The target is a DCC1-like thiol-disulfide oxidoreductase family protein from Gammaproteobacteria.

Target sequence: MTQQNNQTKVFFDGRCYICATEIAKLKERSTDLRFINIHAFKHLPKPKEVLLKQLYVQLPNNRWLLGLDANIYMWRNCGKIMLADFFSLPIIYPIAKKVYAWWANRRFNKLYQKLH

Starting nanobody, with residues numbered sequentially along the chain: QVQLVESGGGLVQAGDSLRLSCAASGRTFLVTYMGWFRQAPGKERERVASILLGPGLEDYADSVKGRFTISRDNAKRTLYLQMNTLKPEDTAVYYCAARAFGSRLYWGQGTQVTVSS

Co-folded model of the target and the binder:
Amino acid sequence: MTQQNNQTKVFFDGRCYICATEIAKLKERSTDLRFINIHAFKHLPKPKEVLLKQLYVQLPNNRWLLGLDANIYMWRNCGKIMLADFFSLPIIYPIAKKVYAWWANRRFNKLYQKLH
Amino acid sequence: QVQLVESGGGLVQAGDSLRLSCAASGRTFLVTYMGWFRQAPGKERERVASILLGPGLEDYADSVKGRFTISRDNAKRTLYLQMNTLKPEDTAVYYCAARAFGSRLYWGQGTQVTVSS
Repeated sequence: MTQQNNQTKVFFDGRCYICATEIAKLKERSTDLRFINIHAFKHLPKPKEVLLKQLYVQLPNNRWLLGLDANIYMWRNCGKIMLADFFSLPIIYPIAKKVYAWWANRRFNKLYQKLH
Repeated sequence: QVQLVESGGGLVQAGDSLRLSCAASGRTFLVTYMGWFRQAPGKERERVASILLGPGLEDYADSVKGRFTISRDNAKRTLYLQMNTLKPEDTAVYYCAARAFGSRLYWGQGTQVTVSS
């Protein structure tokens, strides 16, 4: 059966220490998510450079979540309900989304764009 | 302290549509999650559809995917459930639920939906 295409997939940067450490902790809490190291997987559904810029989650039916939305989904599905709820607060969410986007961009530039 | 009031239930025929509404009041600025649950006689209450209010992330039970749509009007503090292609198996009391940060779920009184064959 081809159930693999319907499983939720979390694409993470295995060469980012913060990212990899967080994912390692979360793997122990979930059986419903497939965690994919972007650097170790041969057949990526998006360009590698795109997936490395921030967290991406591929839902069933090929829907995509990115950035803070992907993190909130991942946390909720790994039992981190209070963390997901905190970042879902109407006042917090828009601020946190901007801060995450800024951080993810600086992280990507630090790790990958040193090659002028 | 969040109060939830459901409306829109009723008796319909298989294949019909209904739209449920849930008006929220009180300290709604703390609400991070809203959802629709249902309980048929003799069964456990089950989640039908839910939404995380910040990101707008929707989730549906497998039994209603493609038939039911959750939505909200943030300005009116109202949650909706559009139920299409209703089946007798959808017969239940439908409850609106909300979770405020740091609190357990708040529940509405429920609205009866009955689908005859």

The structures and effects reported here were computed by a structural model, not measured; they are likely, but remain unverified.

## Variant 1: G54→N

The first variant made one change in CDR2, the binder's second binding loop: G54→N. It was a better predicted binder than the starting design and became the working design. G54 had only a backbone-to-backbone hydrogen bond with the target's S88. N54 kept a backbone hydrogen bond to S88, added a side-chain hydrogen bond to the backbone of S88, and packed against S88 and Y93. Glycine has no side chain to offer, so the gain probably came from asparagine's small polar group. As the only change, G54→N can be credited with the effect.

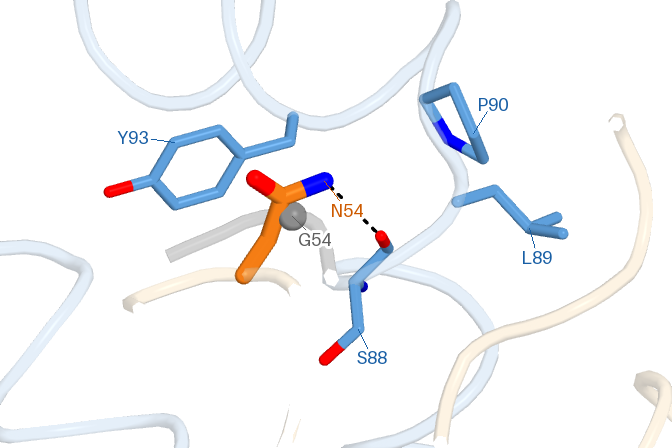
Close-up of G54→N, with the old side chain in gray, the new one in orange and the target's S88, L89, P90 and Y93 in blue. Each close-up shows one of several predicted models, with close polar atoms joined by dashes; a bond that most other predictions lack is treated as absent in the text.

## Variant 2: L52→P, N54→H, P55→R, R99→K

This variant combined three CDR2 changes, L52→P, N54→H and P55→R, with R99→K in CDR3, the third binding loop. Together they were predicted to be strongly harmful, and the working design was kept. In that design, L52 lay against the target's R76, N54 held S88, and P55 packed on D69, I72 and Y93. R99 formed a salt bridge with D85 but also sat close to the like-charged R76. The model gave no trustworthy placement for the variant, so its new contacts cannot be read. One plausible problem was P55→R, which put a long, charged side chain where a compact, nonpolar one had met I72. The four changes were not separated.

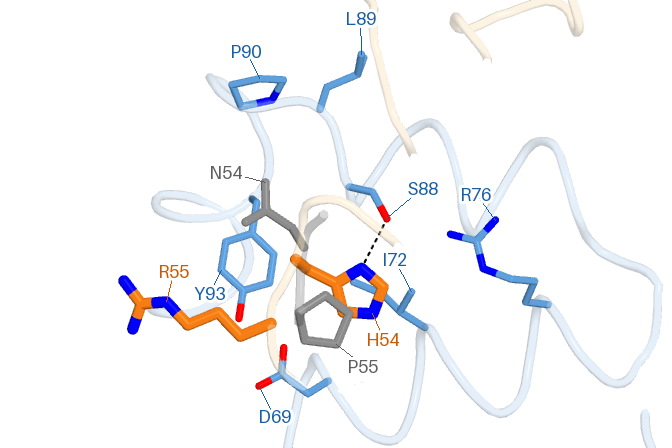
Close-up of N54→H and P55→R, with the target's D69, I72, R76, S88 and Y93 among the residues drawn.

## Variant 3: F29→D, T32→V, L52→N, F101→P

Here F29→D and T32→V altered CDR1, the first binding loop, while L52→N fell in CDR2 and F101→P in CDR3. The variant was a far poorer predicted binder, and the working design did not change. F101 had the broadest contact of the four, packing on the target's M82, D85, F86 and L89. T32 packed on S88 and L89, L52 on R76, and F29 made only slight contact with L89 and P90. No dependable pose emerged for the replacements. Proline lacks the aromatic ring that F101 placed among these residues, which may have contributed to the loss. The share of each change remains unknown.

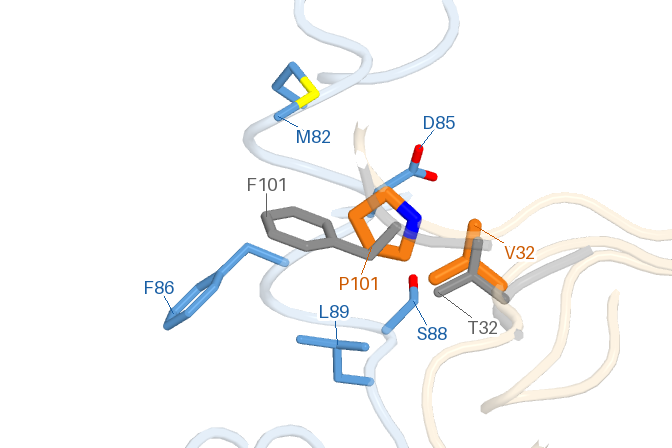
Close-up of F101→P and T32→V, with the variant laid onto the earlier design's pose and the target's M82, D85, F86, S88 and L89 drawn.

## Variant 4: T32→S, P55→L, L57→W, R99→Q

The next set was T32→S in CDR1, P55→L and L57→W in CDR2, and R99→Q in CDR3. It was expected to hurt binding badly, so the working design stayed in place. L57 had packed on the target's L65 and Y73, close to the patch of D69, I72 and Y93 covered by P55. T32 rested on S88 and L89, while R99 paired with D85 near R76. The new arrangement could not be modelled with confidence. Tryptophan is much larger than leucine and may not have fitted in place of L57, but the combined result does not prove it.

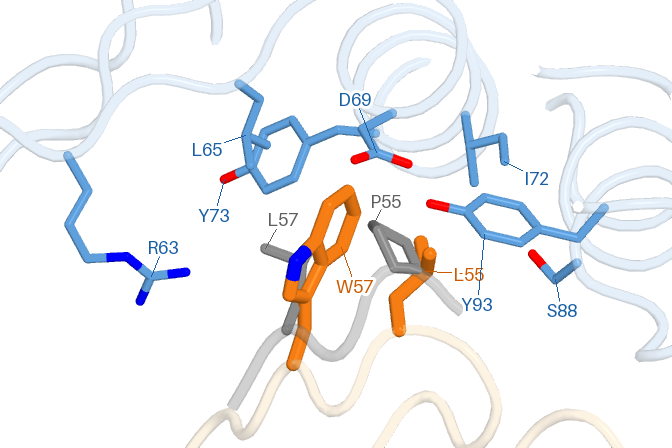
Close-up of P55→L and L57→W, with the target's L65, D69, I72, Y73 and Y93 among the residues drawn.

## Variant 5: L52→V, F101→D

This variant paired L52→V in CDR2 with F101→D in CDR3. It was predicted to be a much weaker binder, and neither change was carried forward. L52 had packed on the target's R76, and F101 on M82, D85, F86 and L89. Where the new side chains would sit was left unresolved. Aspartate removed the aromatic ring and brought a negative charge toward the target's D85, which is also negative, so repulsion there is a reasonable suspicion. The milder L52→V swap was not tested apart from it.

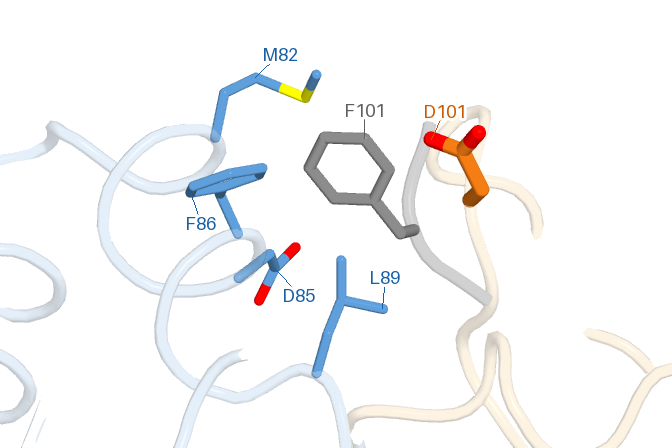
Close-up of F101→D, with the variant laid onto the earlier design's pose and the target's M82, D85, F86 and L89 drawn.

## Variant 6: L30→Y, T32→Y

Two CDR1 residues became tyrosine: L30→Y and T32→Y. The pair was predicted to be harmful, though less severely than the preceding combinations, and the working design was retained. This time the contacts could be read. Y32 gained a hydrogen bond to the target's D85 and packed on D85 and L89, but the former packing of T32 on S88 was gone. L30 had only grazed L89, and Y30 made no lasting contact. Elsewhere, the binder's F101 no longer packed on D85, and R99 was no longer close to R76. The bulk of Y32 may have disturbed its neighbors, so that a new hydrogen bond did not bring a net gain.

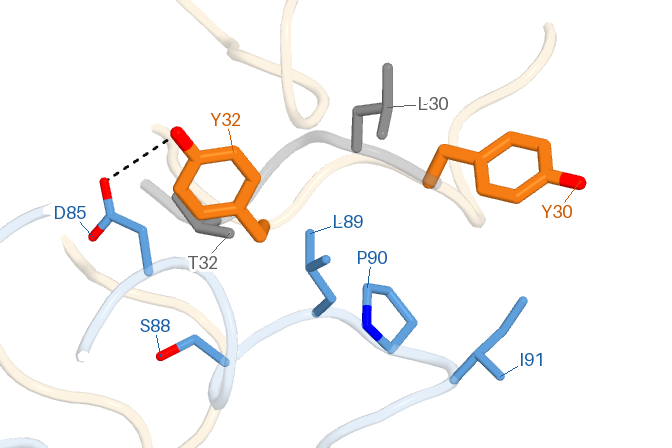
Close-up of T32→Y and L30→Y, with the target's D85, S88, L89, P90 and I91 drawn.

## Variant 7: N54→R, P55→T

The changes here were adjacent in CDR2: N54→R and P55→T. The result was a far poorer predicted binder, leaving the working design as it was. N54 had made hydrogen bonds to the target's S88 through both its backbone and its side chain, and had packed on S88 and Y93. P55 had covered D69, I72 and Y93. No new contacts could be assigned reliably. Arginine is longer than asparagine and carries a charge, so it may have suited the small space beside S88 poorly. Because P55→T came with it, neither change can be blamed alone.

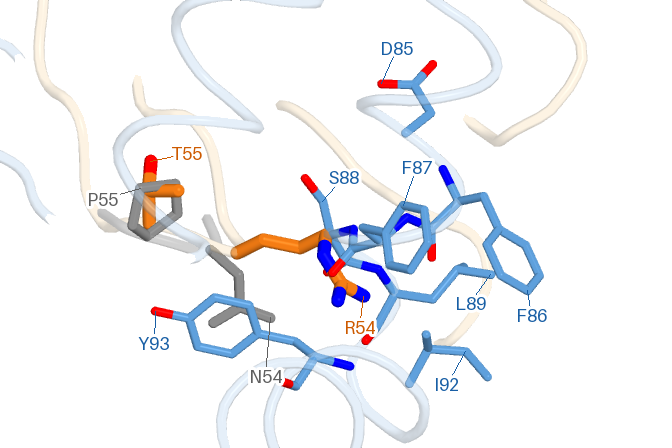
Close-up of N54→R and P55→T, with the variant laid onto the earlier design's pose and the target's D85, S88, L89 and Y93 among the residues drawn.

## Variant 8: F29→L, T32→V, G56→T, R104→I

This variant joined F29→L and T32→V in CDR1 with G56→T in CDR2 and R104→I in CDR3. It was a better predicted binder and replaced the working design, with all four changes carried forward. L29 packed on the target's P90, where F29 had made only slight contact. V32 packed on D85 and S88, whereas T32 had packed on S88 and L89. The backbone of T56 formed a hydrogen bond to R63, and the unchanged E58 gained a salt bridge with the same residue. Position 104 had no steady target contact before or after. The contacts do not show which change mattered most, and the improvement belongs to the set.

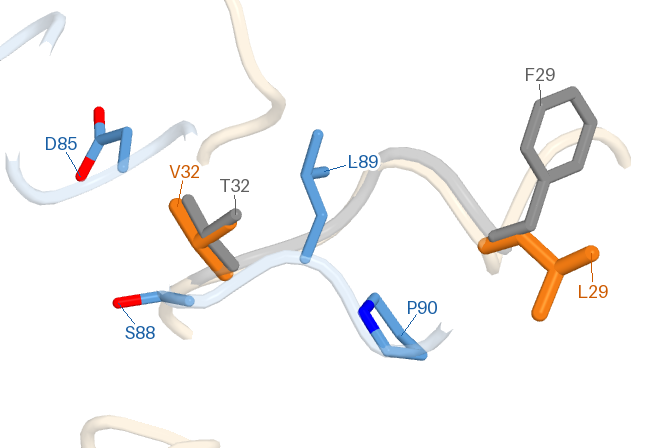
Close-up of T32→V and F29→L, with the target's D85, S88, L89 and P90 drawn.

## Variant 9: V31→N, P55→E, R99→Y, F101→L

The four changes were V31→N in CDR1, P55→E in CDR2, and R99→Y and F101→L in CDR3. They were expected to hurt severely, and the working design stood. V31 had only brushed the target's P90, but P55 packed on D69 and I72, R99 paired with D85, and F101 packed on M82, D85, F86 and L89. The variant's own contacts were too uncertain to interpret. P55→E placed a negative charge near the target's negative D69, a likely source of strain, although the other three changes may also have contributed.

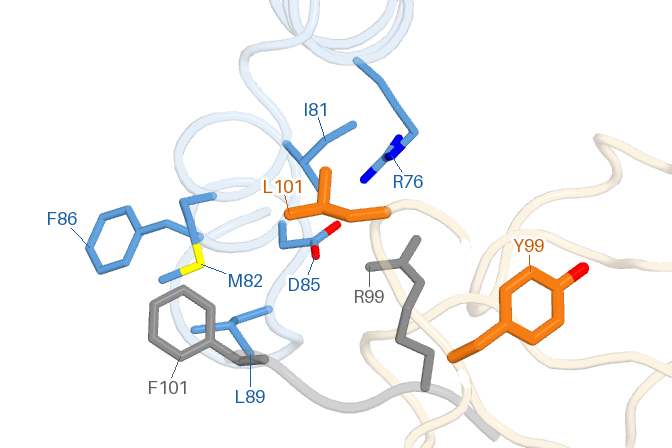
Close-up of F101→L and R99→Y, with the variant laid onto the earlier design's pose and the target's R76, M82, D85, F86 and L89 among the residues drawn.

## Variant 10: S103→N

A single CDR3 change, S103→N, was tried next. It was predicted to be harmless but brought no gain, so S103 was kept. Neither serine nor asparagine made a steady contact with the target. Both are small, polar and uncharged, which fits the lack of a visible effect.

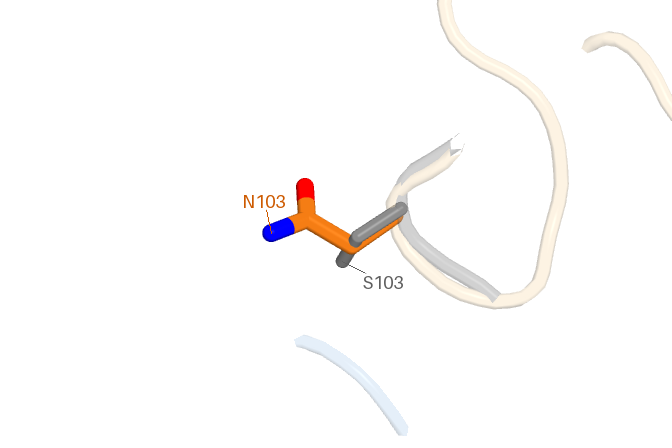
Close-up of S103→N, with no target residue close enough to be drawn.

## Variant 11: N54→M, P55→M

Both neighboring CDR2 residues became methionine: N54→M and P55→M. Predicted binding was about the same, and the working design was not replaced. M54 lost both hydrogen bonds to the target's S88 and packed instead on P90 and Y93. M55 still packed on D69 and I72 and also reached L65 and Y93. The salt bridge between the binder's E58 and the target's R63 disappeared. The extra nonpolar packing may have offset the lost polar contacts. This shows that the pair was tolerated, not that either methionine would be neutral alone.

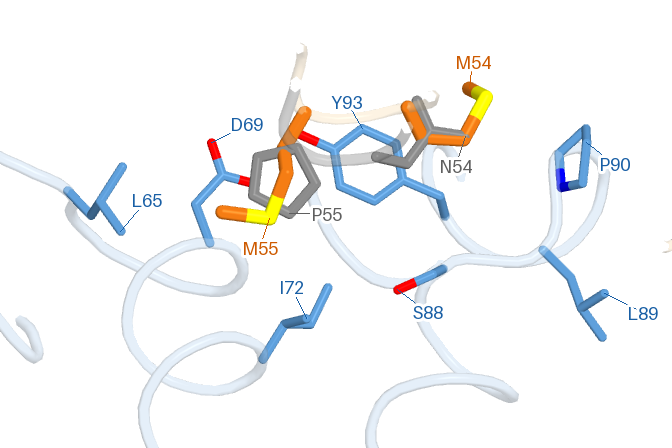
Close-up of N54→M and P55→M, with the target's L65, D69, I72, S88, P90 and Y93 among the residues drawn.

## Variant 12: L30→F, P55→W, T56→M, R99→S

This set held L30→F in CDR1, P55→W and T56→M in CDR2, and R99→S in CDR3. It was predicted to be a far weaker binder, and the working design was unchanged. L30 had touched the target's L89 only lightly. P55 packed on D69 and I72, the backbone of T56 bonded to R63, and R99 bridged to D85. What replaced these contacts could not be determined. Tryptophan is far bulkier than proline and may have crowded the patch around I72, but this remains one possibility among four changes.

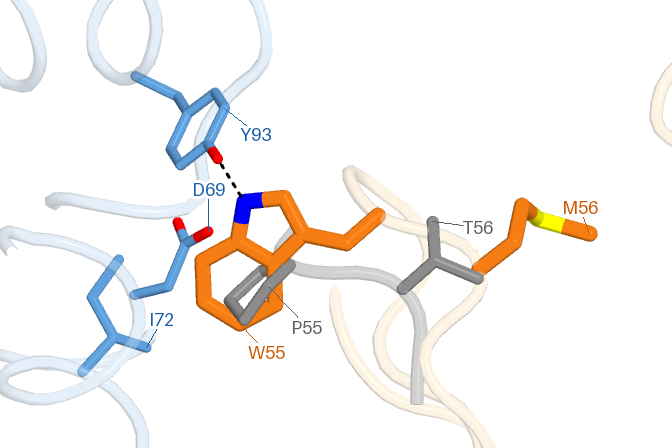
Close-up of P55→W and T56→M, with the target's D69, I72 and Y93 drawn.

## Variant 13: P55→L, F101→M

P55→L in CDR2 was combined with F101→M in CDR3. The pair was predicted to be strongly harmful, and the working design kept both original residues. P55 had packed on the target's D69 and I72, and F101 on M82, D85, F86 and L89. The model offered no firm view of the altered interface. Methionine is nonpolar like phenylalanine but has no aromatic ring, so greasiness alone may not be enough at position 101. The accompanying P55→L keeps that reading tentative.

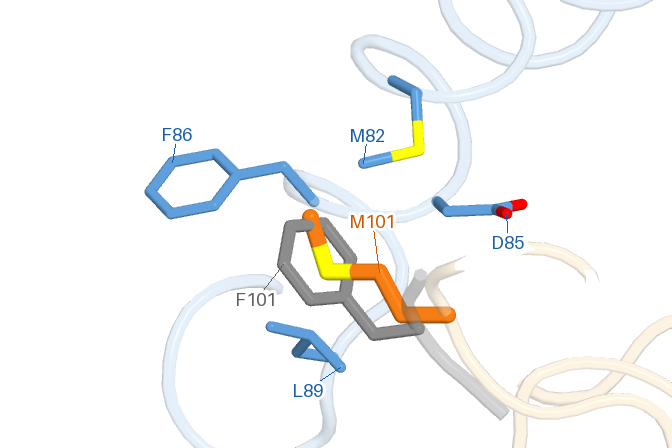
Close-up of F101→M, with the target's M82, D85, F86 and L89 drawn.

## Variant 14: E58→Y

Only E58→Y, in CDR2, was changed here. Its predicted effect was neutral, and E58 remained in the working design. The glutamate's salt bridge with the target's R63 was lost, and Y58 found no steady contact to replace it. Opposite charges suit each other at this spot, yet the unchanged outcome suggests that the bridge contributed little overall.

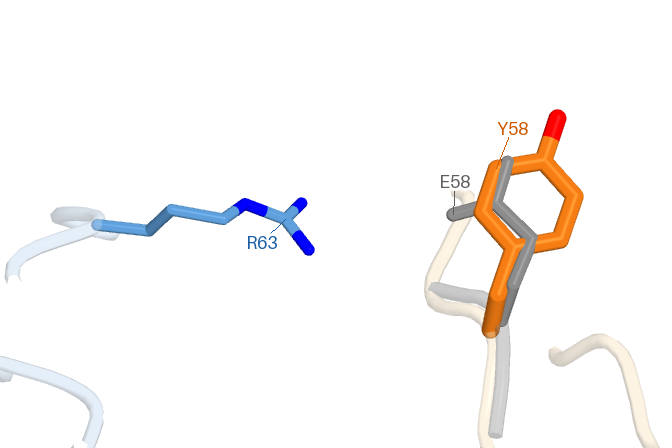
Close-up of E58→Y, with the target's R63 drawn.

## Variant 15: Y33→S, R99→L

This variant coupled Y33→S in CDR1 with R99→L in CDR3. It was expected to be a stronger binder and became the new working design, carrying both changes. Y33 had no steady target contact in the preceding design, and S33 made none either. R99 had bridged to the target's D85 while sitting near the like-charged R76; L99 had no steady contact at all. Meanwhile, the backbone of F101 gained a hydrogen bond to D85, though L29 lost its packing on P90 and V32 its packing on S88. Relief from the repulsion between R99 and R76 may have helped, but the two changes were not separated.

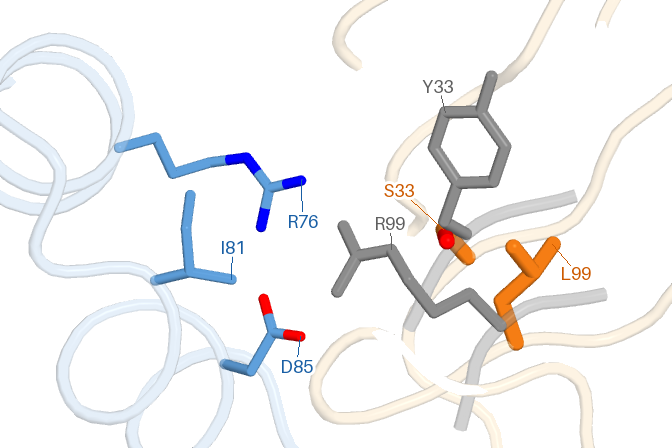
Close-up of R99→L and Y33→S, with the target's R76, I81 and D85 drawn.

## Variant 16: L29→S

The only change was L29→S in CDR1. It was a far poorer predicted binder, and L29 was retained. L29 made just slight contact with the target's L89 and P90, and the serine variant had no pose that could be relied on. Serine is smaller and polar, so it probably suited these nonpolar neighbors less well. Even so, such a light contact does not fully explain so large a loss.

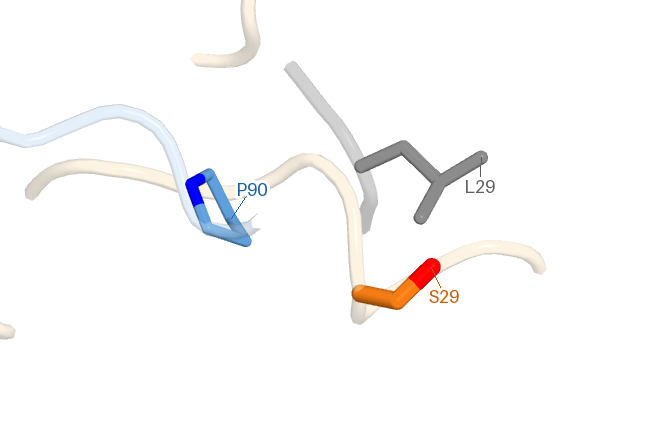
Close-up of L29→S, with the variant laid onto the earlier design's pose and the target's P90 drawn.

## Variant 17: L52→G, N54→F, P55→A, L57→F

Four CDR2 residues changed together: L52→G, N54→F, P55→A and L57→F. The combination was predicted to be very harmful, and none of it was carried forward. In the working design, L52 packed on the target's R76, N54 bonded to S88 and packed on S88 and Y93, P55 covered D69 and I72, and L57 packed on L65 and Y73. The replacement contacts remained unclear. Glycine has no side chain with which to maintain the packing of L52 on R76, a probable loss, but the result cannot be divided among the four.

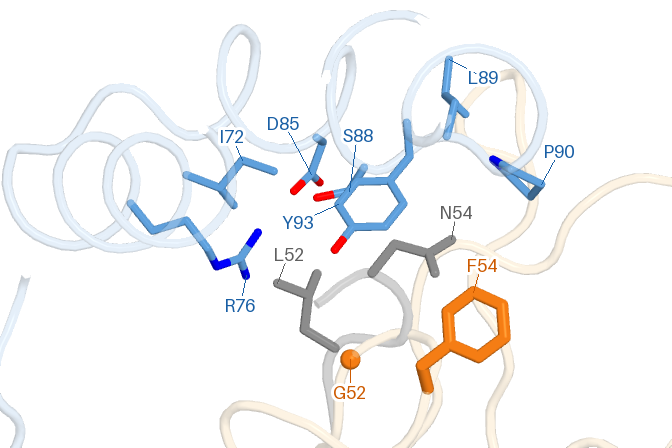
Close-up of N54→F and L52→G, with the variant laid onto the earlier design's pose and the target's I72, R76, S88 and Y93 among the residues drawn.

## Variant 18: L29→F

L29→F restored the starting residue at this CDR1 position. The change was predicted to be harmless, with no clear advantage, so the working design kept L29. Both side chains lay lightly against the target's L89 and P90. Both are also nonpolar, which probably explains why one could stand in for the other.

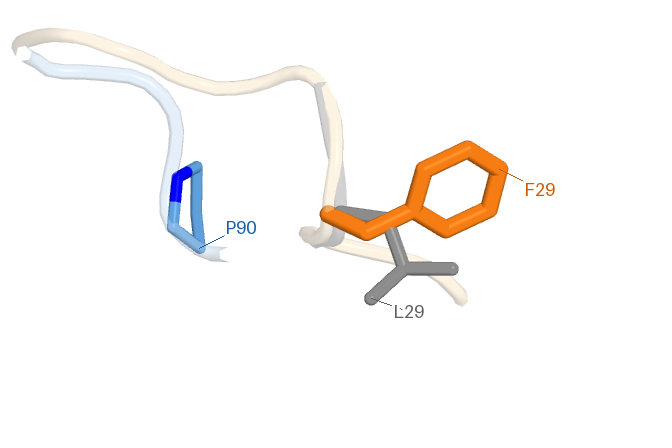
Close-up of L29→F, with the target's P90 drawn.

## The best design

The best design was the one reached with Y33→S and R99→L. It differed from the start by F29→L, T32→V, Y33→S, G54→N, G56→T, R99→L and R104→I, and was a far better predicted binder, with a confidently modelled interface.

Final sequence: QVQLVESGGGLVQAGDSLRLSCAASGRTLLVVSMGWFRQAPGKERERVASILLNPTLEDYADSVKGRFTISRDNAKRTLYLQMNTLKPEDTAVYYCAALAFGSILYWGQGTQVTVSS

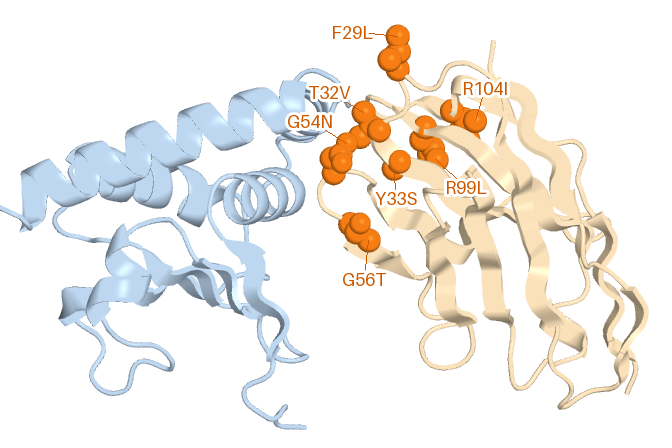
The whole final complex, with the target in pale blue, the binder in pale orange and the side chains that differ from the start shown as orange spheres.

## What this target wants from a binder

The predictions favor a CDR2 that combines a small polar residue with nonpolar neighbors. Asparagine at 54 has the clearest support: alone, it improved on glycine while bonding to the target's S88. Histidine, arginine and phenylalanine there appeared only in harmful combinations, while methionine was tolerated together with P55→M.

Around it, the predictions favor keeping L52 against the target's R76, P55 against D69 and I72, and L57 against L65 and Y73. No replacement at 52 or 57 appeared in a successful variant, and at 55 only the paired methionine held even. None of these positions was tested alone, so this advice is cautious.

In CDR3, an aromatic residue at 101 is the safest choice beside the target's M82, D85, F86 and L89. Proline, aspartate, leucine and methionine all appeared in strongly harmful sets, though always with other changes. In CDR1, position 29 favors a nonpolar side chain: leucine and phenylalanine were equivalent, while serine alone was very harmful. Valine at 32 belonged to one harmful set and one helpful one, so its own value is unsettled.

Not every charged contact needs protecting. Losing E58's bridge to the target's R63 cost nothing clear, and leucine could replace R99 alongside Y33→S despite the lost bridge to D85. The predictions advise against adding negative charge near the target's D69 or D85, putting bulky or charged residues beside S88, and changing several CDR2 contacts at once.